# Predicted determinants of binding at a helical face of a PLP-dependent enzyme

## The site and the starting design

A single phenylalanine, close to the end of the target chain, gives this site its character: several binder side chains gather on its aromatic ring. The target is a PLP-dependent enzyme of cysteine/methionine metabolism from Collinsella, and the chain shown may be only one domain of it. Structures and binding effects alike are computational predictions here, not measurements.

Target sequence: MTALEHYANRLHARAVRVCEAASSLEALRKVGILREGTVVGVFVNGEVPEICKPAFSLVGEPPLFFLEDAVHGEHLRVPDMRSLAAAAHEAHASLVLDISSLTSFGCDPLDAGASVCVERLRAGVYAVCVARSGKRGRVFDSYAEQAFRSLVPEGDISPACRDALEHVCSSSYQQSLQKRFDFARAFAEYAAANPLIDSCWYPGLASHPDHAAAASLLRHGFGSLVSIGLSGESSSLRVFQLLGGTEAEQLHLLGGTTVTLIKGESGSYLLFNMGEGNVFELIDQVDNALRKV

Starting binder, a 78-residue minibinder: MKFSLRRFNRRDRDVEIVIAQDGDELFINKQISDSNGWSFSFESVGSGARERPPVRTEPRSRPPTPAEIRALIRRFRR

Co-folded model of the target and the binder:
């Protein structure tokens, strides 16, 4: 069984294409999902905007797609993928989920009802997956399946794409992701308990508004991202600097954890992407920095 | 076995977070001290998408020792 077949089976996909691209949007265009005349909508508060609800006379050519990130924003919101898929279907549209932040190890987007998903396998390499026919709502998504077959022929996977695919299908990569997910839960529980931290956002926390949806939809944990906010106007920046960060650059810590200082709506926050290295050393570093602020 | 213990004072109670790692398993223990004494819950993290039920204890006059935590890990594992 090839790496492509393993990847497709993991996601219960009918078809998978892997390509070199600079972004998820470019990948979707290269494989034929987004082409001239394709309409792309966005959800507003988890609903299809009224302007997008009428069926087009061109339904089926070209279709309306809704594009959504599986985890997004300062608060690491996890949309209810089943509800979004149902809303897209009601609007005679198809749901496209970008799962790059969760990976194919961390969620089952096509089983949840998405017609298409896209994952960044590594810098410059993306996988695009189309749902199997017969899934709820997907039996009517013949445009995506047909375009996928007719525009991007199966089989000519470049060496870079093949290497990326084999890597993300390896047991060592999956074991690394499991450690990172576990460490994110542990770090988030520490951060949520620490009164020096004003807010901690992680879908695995029982206090997270999307925890129930995340628990039913995500796999092997709740991803590797943890978002923390501090009270005090410059506290997030000061902690970032104490950890060794330079404003406007991503900080790389030992053990593979990265930290990004991001400007949010009410101040800056720290986004941690957990590595597989020693989470106890990370907690010590963060705790020490917090005590100095 | 590795431990990270952090204790935080709250207005009407103390909360301790113990994160313990033994091999590939990671455990979170939340310990709370209030008017009834010390109580805690203990759970494994990262066992896929499913969590095992937490182990709960009755209130105690003191928090668990490291030896008692190791015994709970063994009990949680069988």
């Amino acid at each position: 069984m090839t790496a492509l077949e393993h990847y497709a089976n993991r996601l219960h996909a009918r078809a998978v294409r892997v390509c070199e691209a600079a972004s998820s949007l470019e990948a979707l265009r290269k494989v034929g999902i987004l082409r001239e005349g394709t309409v792309v909508g966005v959800f507003v508060n988890g609903e299809v905007p009224e302007i997008c609800k009428p069926a087009f006379s061109l339904v089926g050519e070209p279709p309306l797609f809704f594009l959504e990130d599986a985890v997004h924003g300062e608060h690491l919101r996890v949309p209810d993928m089943r509800s979004l898929a149902a809303a897209a279907h009601e609007a005679h549209a198809s749901l496209v989920l970008d799962i790059s932040s969760l990976t194919s190890f961390g969620c089952d987007p096509l089983d949840a009802g998405a017609s298409v998903c896209v994952e960044r396998l590594r810098a410059g390499v993306y996988a695009v997956c189309v749902a199997r026919s017969g899934k709820r709502g997907r039996v009517f998504d013949s445009y995506a399946e047909q375009a996928f077959r007719s525009l991007v022929p199966e089989g000519d996977i470049s060496p870079a794409c093949r290497d990326a695919l084999e890597h993300v299908c390896s047991s060592s990569y999956q074991q690394s992701l499991q450690k990172r997910f576990d460490f994110a839960r542990a770090f988030a529980e520490y951060a949520a308990a620490n009164p020096l931290i004003d807010s901690c956002w992680y879908p695995g926390l029982a206090s997270h508004p999307d925890h129930a949806a995340a628990a039913s939809l995500l796999r092997h944990g709740f991803g590797s991202l943890v978002s923390i906010g501090l009270s005090g106007e410059s506290s997030s920046l000061r902690v970032f600097q104490l950890l060794g960060g330079t404003e406007a650059e991503q900080l790389h810590l030992l053990g593979g954890t990265t930290v990004t200082l991001i400007k949010g709506e009410s101040g800056s926050y720290l986004l941690f992407n957990m590595g597989e290295g020693n989470v106890f050393e990370l907690i010590d570093q963060v705790d020490n920095a917090l005590r100095k602020v | 076995m590795k431990f990270s213990l952090r204790r935080f004072n709250r207005r009407d109670r103390d909360v301790e977070i113990v994160i313990a790692q033994d091999g590939d398993e990671l455990f979170i223990n939340k310990q709370i001290s209030d008017s009834n004494g010390w109580s805690f819950s203990f759970e494994s993290v990262g066992s896929g998408a499913r969590e095992r039920p937490p182990v709960r204890t009755e209130p105690r006059s003191r928090p668990p020792t490291p030896a008692e935590i190791r015994a709970l890990i063994r009990r949680f594992r069988r």

The phenylalanine is Phe280. Around it lie the target's helical residues Asp182, Phe183, Arg185, Ala186, Glu189 and Tyr190, followed by a loop containing Asn194 and Pro195. In the starting model, the binder lays a sheet across this surface. On its first strand, Lys2 and Ser4 touch Phe280, Arg6 forms salt bridges with the target's Asp284 and Asp287, and Phe8 packs against Tyr190 and Pro195. Ile19, Leu26 and Ile28 supply nonpolar contacts from the neighboring strands, while Lys30 pairs with the target's Glu189 and Glu43 with its Arg185. In each step below, the parent sequence is the best design so far.

## Step 1: Phe8→Arg and Glu43→Tyr

What the Phe8→Arg, Glu43→Tyr variant is predicted to do to binding, relative to the parent sequence, is reduce it. In the parent, the binder's Phe8 packs on the target's Tyr190, Ala193, Asn194 and Pro195, and Glu43 forms a salt bridge with Arg185. The model cannot place either replacement reliably, so no new contacts can be claimed. A plausible reason is that the pair gives up an aromatic contact and a favorable charge pairing together; their separate shares are unknown. The starting design remains the parent.

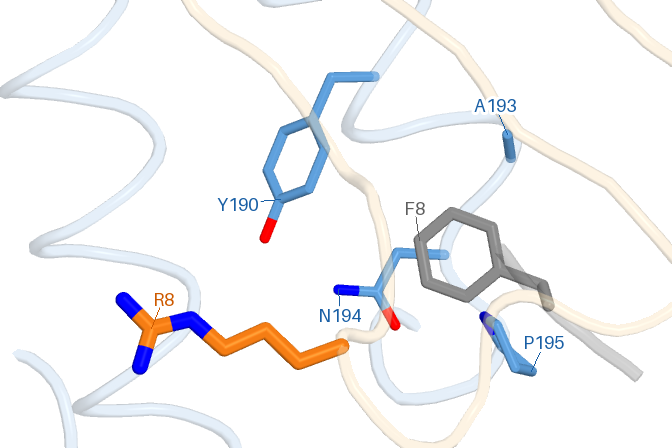
Close-up of Phe8→Arg laid onto the earlier design's pose, with the old side chain in gray, the new one in orange, and the target's Tyr190, Ala193, Asn194 and Pro195 in blue. Here and below, any dashes link polar atoms that lie close in one sampled model; the text follows the consensus of the predictions, so the two can differ.

## Step 2: Ile19→Val and Glu51→Asp

For Ile19→Val with Glu51→Asp, the predicted direction of binding to the target is downward. The binder's Ile19, on the second strand, packs on the target's Ala186 and Phe280; Glu51, in a loop, forms a salt bridge with Arg185. Both swaps keep the chemical type but shorten the side chain. Lost reach may therefore explain the result, although the variant's interface is too uncertain to show it. The parent sequence is unchanged.

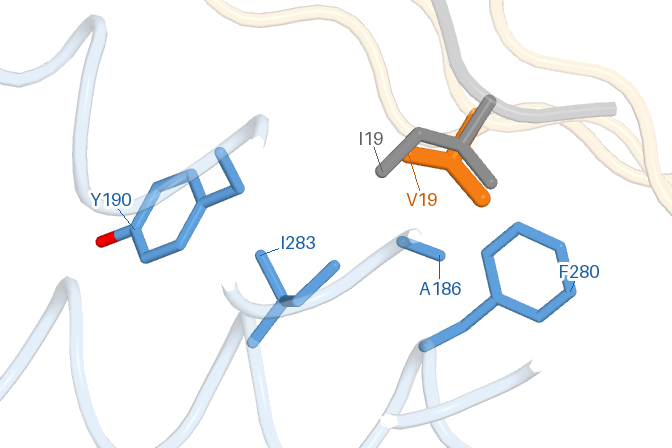
Close-up of Ile19→Val, with the target's Ala186, Tyr190, Phe280 and Ile283.

## Step 3: Phe8→Leu and Ile28→Lys

Predicted binding affinity following Phe8→Leu and Ile28→Lys turns out lower. Phe8 is again the binder residue resting on Tyr190 and Pro195 of the target, and Ile28, on the third strand, packs on Arg185 and Glu189. Leucine keeps position 8 nonpolar but removes the ring, while lysine brings a positive charge close to the target's Arg185. Either change could plausibly cost binding, and the model offers no dependable pose to separate them. The starting design still stands as the parent.

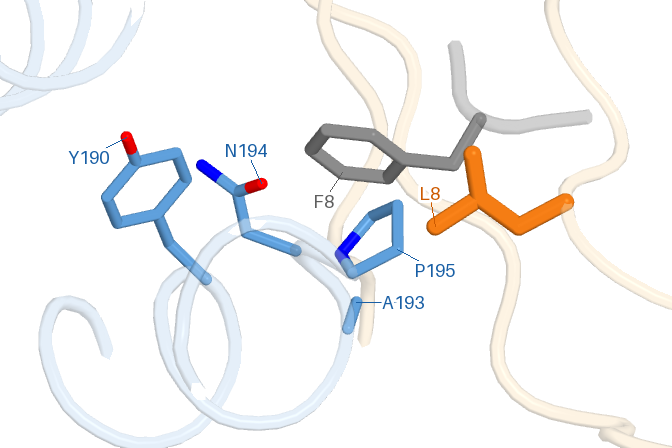
Close-up of Phe8→Leu laid onto the earlier design's pose, with the target's Tyr190, Ala193, Asn194 and Pro195.

## Step 4: Ile28→Pro and Glu51→Gln

With Ile28→Pro and Glu51→Gln, the binder may well bind the target less avidly, according to the prediction. Ile28 contributes strand packing against the target's Arg185 and Glu189, and Glu51 contributes a salt bridge with Arg185. Glutamine is close to glutamate in size but has no charge, and proline is generally a poor fit within a strand. These properties offer a likely explanation, but the new contacts are unresolved and the swaps are not tested apart. The parent sequence carries on unaltered.

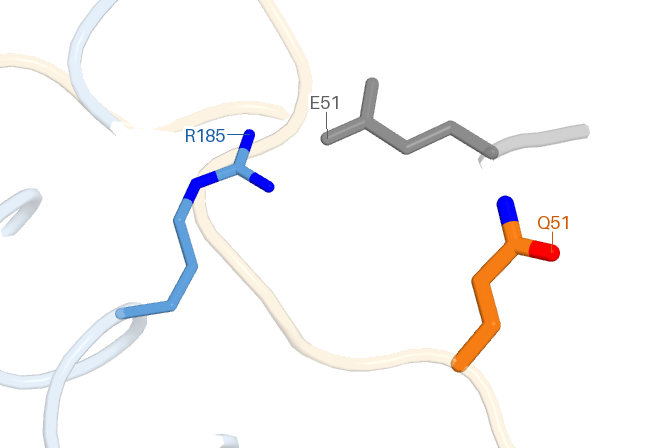
Close-up of Glu51→Gln laid onto the earlier design's pose, with the target's Arg185.

## Step 5: Arg6→Tyr and Arg10→Lys

What the Arg6→Tyr, Arg10→Lys variant is predicted to do to binding, relative to the parent sequence, is improve it by a large margin. Arg6 of the binder had packed on the target's Tyr190 and paired with Asp284 and Asp287. Tyr6 gives up those salt bridges but packs on Tyr190, Ile283 and Asp287, and hydrogen-bonds to Asp284. Arg10 had hydrogen-bonded to the backbone of Ala193; Lys10 instead packs on Pro195. An aromatic residue at position 6 may suit the target's Tyr190 and Ile283 better, but the whole pose shifts and both swaps arrive together, so neither earns sole credit. This variant becomes the parent sequence.

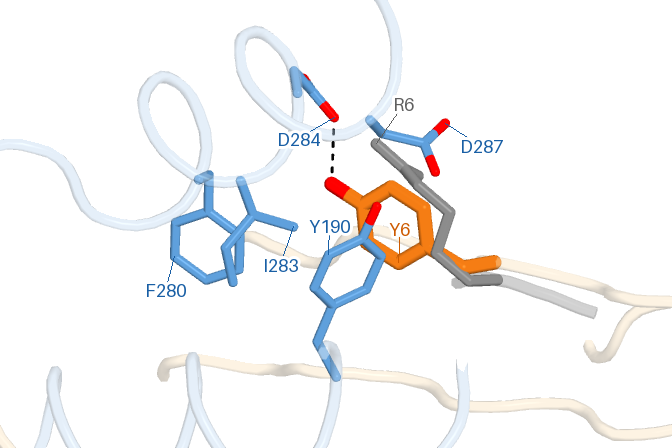
Close-up of Arg6→Tyr, with the target's Tyr190, Phe280, Ile283, Asp284 and Asp287.

## Step 6: Lys2→Glu and Ala49→Pro

For Lys2→Glu with Ala49→Pro, the predicted direction of binding to the target is downward. At the start of the first strand, the binder's Lys2 packs on Phe280, and Glu2 still does so despite its opposite charge. Position 49 lies in a loop and has no steady contact with the target before or after. The contacts do not explain the decline. The step 5 design remains the parent.

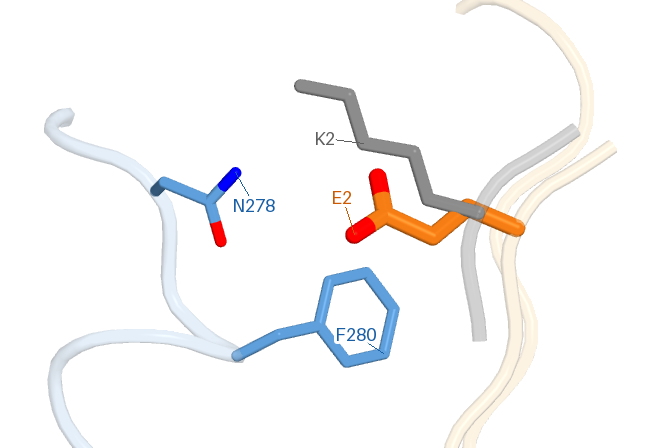
Close-up of Lys2→Glu, with the target's Asn278 and Phe280.

## Step 7: Ile19→Val and Val45→Leu

Predicted binding affinity following Ile19→Val and Val45→Leu turns out much lower. The binder's Ile19 touches both Ala186 and Phe280 of the target; Val19 keeps only Phe280. In the loop, Val45 packs on Asp182 and Arg185, whereas Leu45 packs on Arg185 and Ala186. The smaller side chain at position 19 may leave part of the surface less well filled, but the contribution of the Leu45 swap cannot be separated. The parent sequence stays as set in step 5.

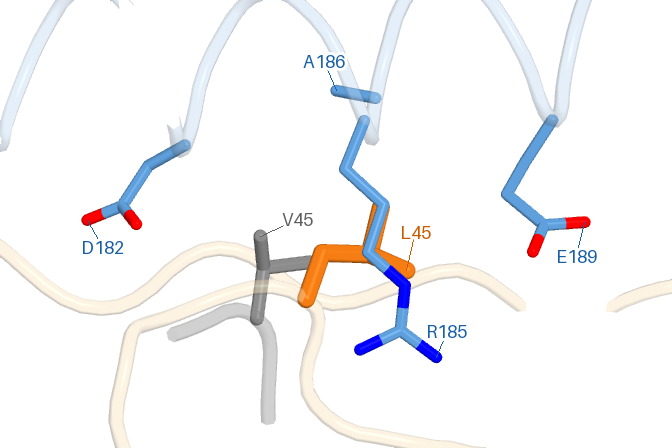
Close-up of Val45→Leu, with the target's Asp182, Arg185, Ala186 and Glu189.

## Step 8: Leu26→Trp and Ser47→Ile

With Leu26→Trp and Ser47→Ile, the binder may well bind the target far less avidly, as modelled. Leu26, on the binder's third strand, packs on the target's Asp182 and Phe183, while Ser47 has no lasting contact. The predicted placement of both new residues is unreliable. Tryptophan is much bulkier than leucine, so crowding is a possible cause, though Ile47 may also contribute. The step 5 design is kept.

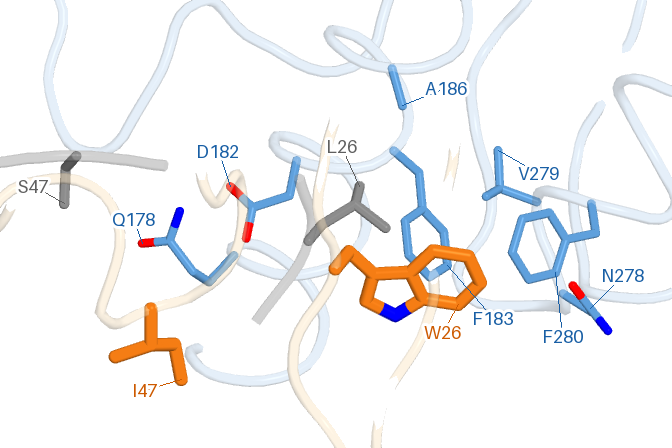
Close-up of Leu26→Trp and Ser47→Ile, with nearby target residues including Asp182, Phe183, Ala186 and Phe280.

## Step 9: Asp12→Gly, Gln31→Ala, Gly46→Thr and Ala49→Pro

What this four-swap variant is predicted to do to binding, relative to the parent sequence, is improve it. Only position 46 gains direct contacts: Gly46 of the binder makes marginal contact with the target's Asp182, whereas Thr46 packs on it and hydrogen-bonds to it. Positions 12, 31 and 49 have no steady target contact in either version. Elsewhere, the unchanged Lys10 gains a hydrogen bond to the backbone of Ala192. Threonine's polar side chain plausibly helps beside Asp182, but the other swaps are not isolated. All four are carried forward in the new parent sequence.

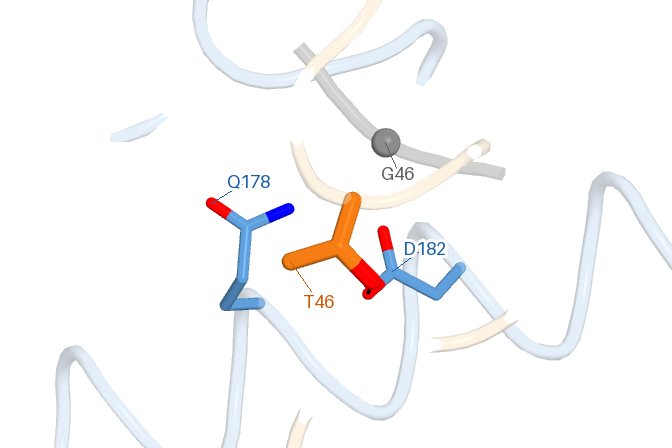
Close-up of Gly46→Thr, with the target's Gln178 and Asp182.

## Step 10: Lys2→His and Leu26→Arg

For Lys2→His with Leu26→Arg, the predicted direction of binding to the target is strongly downward. The binder's Lys2 packs on Phe280, and Leu26 on Asp182 and Phe183. Neither His2 nor Arg26 can be placed with confidence. Arginine replaces a compact nonpolar side chain with a long charged one, a likely mismatch beside the target's Phe183, but the effect of His2 remains entangled with it. The step 9 design continues as the parent.

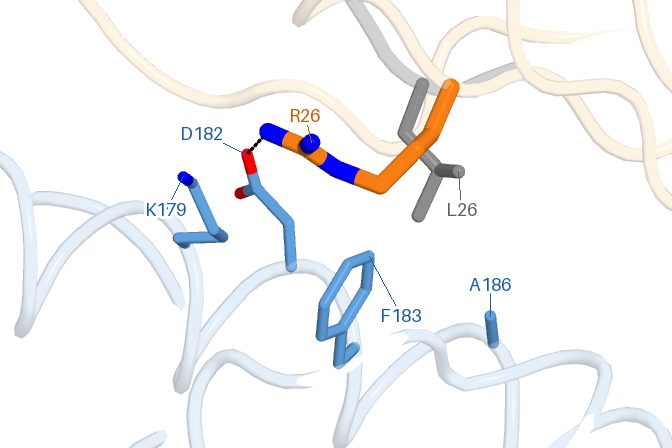
Close-up of Leu26→Arg, with the target's Lys179, Asp182, Phe183 and Ala186.

## Step 11: Tyr6→Phe and Ile28→Met

Predicted binding affinity following Tyr6→Phe and Ile28→Met turns out lower. Both Tyr6 and Phe6 of the binder pack on the target's Tyr190 and Ile283, but phenylalanine lacks the hydroxyl and the hydrogen bond to Asp284 disappears. Ile28 packs on Arg185, Ala186 and Glu189; Met28 retains only Glu189. Leu26 gains contact with Phe280, without rescuing the prediction. The reduced packing at position 28 may contribute, as may the lost hydrogen bond. The parent sequence does not change.

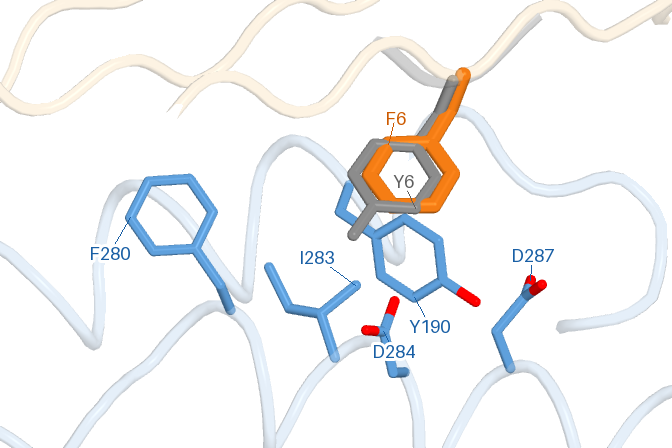
Close-up of Tyr6→Phe, with the target's Tyr190, Phe280, Ile283, Asp284 and Asp287.

## Step 12: Lys2→Glu and Ser4→Glu

With Lys2→Glu and Ser4→Glu, the binder may well bind the target more avidly, by prediction. Lys2 and Ser4 both pack on the target's Phe280, and both glutamates preserve that contact. Glu2 also hydrogen-bonds to Asn278, a polar interaction that may help. The gain comes despite the loss of Tyr6's hydrogen bond to Asp284 and Leu26's packing on Phe183. Since Lys2→Glu accompanies a decline in step 6, its value appears to depend on context, and Glu4's share is unresolved. Both swaps enter the parent sequence.

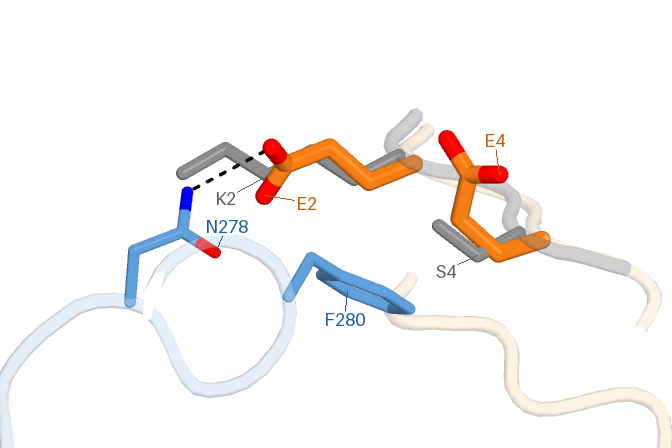
Close-up of Lys2→Glu and Ser4→Glu, with the target's Asn278 and Phe280.

## Step 13: Leu5→Val and Glu51→Arg

What the Leu5→Val, Glu51→Arg variant is predicted to do to binding, relative to the parent sequence, is reduce it. Neither binder position has a steady target contact before or after; the salt bridge seen for Glu51 in the starting model is absent from this parent. Gln21 and Leu26 even gain packing on the target's Phe183. The contacts therefore leave the decline unexplained. The step 12 design remains the parent.

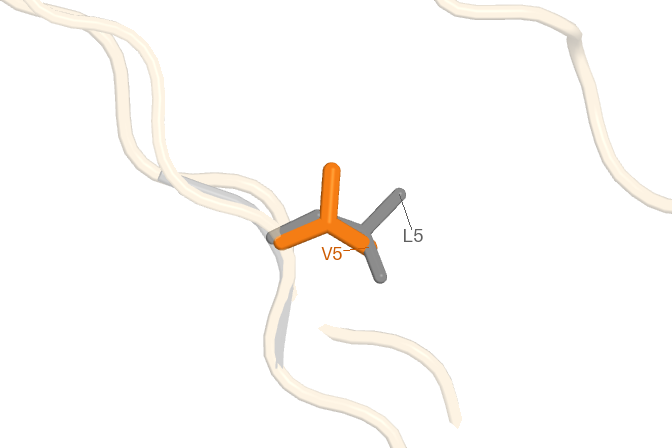
Close-up of Leu5→Val, with no target residue close enough to be drawn.

## Step 14: Tyr6→Arg, Lys10→Arg, Arg11→Tyr and Gln21→Met

For these four swaps together, the predicted direction of binding to the target is downward. Arg6 keeps Tyr6's packing on Tyr190 and Ile283 and adds salt bridges with Asp284 and Asp287, but it also sits near the target's like-charged Arg291. Arg10 retains Lys10's hydrogen bonds to the backbone of Ala192, Asn194 and Ile197 and adds one at Asp198, while losing packing on Asn194. Tyr11 loses a marginal contact with Asp198, and Met21 adds Phe183 to Gln21's contact with Phe280. More contacts do not bring a better prediction; the repulsion near Arg291 may contribute, but no single swap can be blamed. The parent sequence stands.

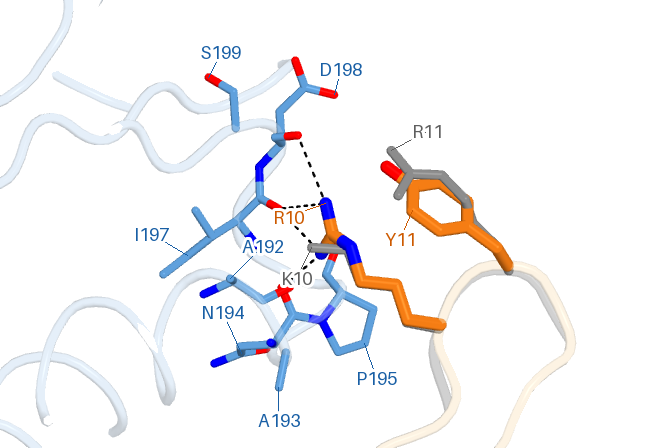
Close-up of Lys10→Arg and Arg11→Tyr, with nearby target residues including Ala192, Asn194, Pro195, Ile197 and Asp198.

## The final design

The best design overall is the one from step 12, predicted to bind far better than the starting design. It combines Lys2→Glu, Ser4→Glu, Arg6→Tyr, Arg10→Lys, Asp12→Gly, Gln31→Ala, Gly46→Thr and Ala49→Pro.

Final sequence: MEFELYRFNKRGRDVEIVIAQDGDELFINKAISDSNGWSFSFESVTSGPRERPPVRTEPRSRPPTPAEIRALIRRFRR

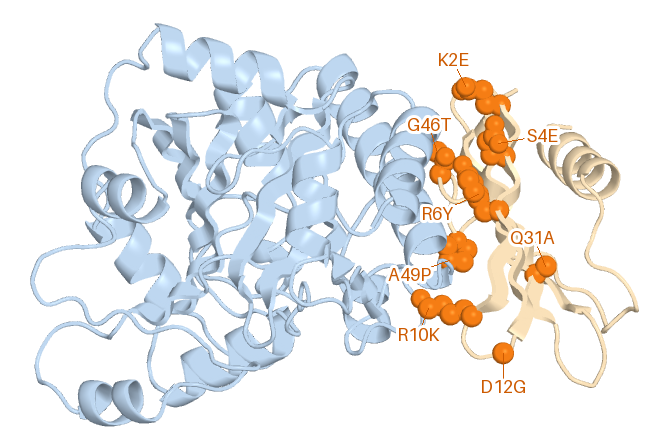
The whole final complex, with the target in pale blue, the binder in pale orange, and side chains that differ from the start as orange spheres.

## What this target wants from a binder

The predictions favor a mostly nonpolar sheet with polar groups placed around its edges. At position 8, phenylalanine suits the target's Tyr190, Ala193 and Pro195; the arginine and leucine variants both rank lower, though each has a partner swap. Position 6 favors tyrosine over arginine or phenylalanine in the combinations tried, even though arginine can form more salt bridges. Lysine at position 10 belongs to the favored designs and reaches the backbone of the target's loop.

Isoleucine at positions 19 and 28 and leucine at position 26 are the best-supported choices for the central strands. Shortening residue 19, or placing lysine, proline or methionine at position 28, accompanies weaker predicted binding; so does tryptophan or arginine at position 26. None of these swaps is tested alone.

Around the rim, Glu2 can meet Asn278 while packing on Phe280, and Thr46 can engage Asp182. Glu43 and Lys30 offer charges that complement the target's Arg185 and Glu189 respectively. The main things to avoid are losing shape and nonpolar contact in the center, and adding charged contacts on the assumption that more must be better. Swaps away from the interface also deserve caution: some accompany gains, others losses, and the visible contacts do not always say why.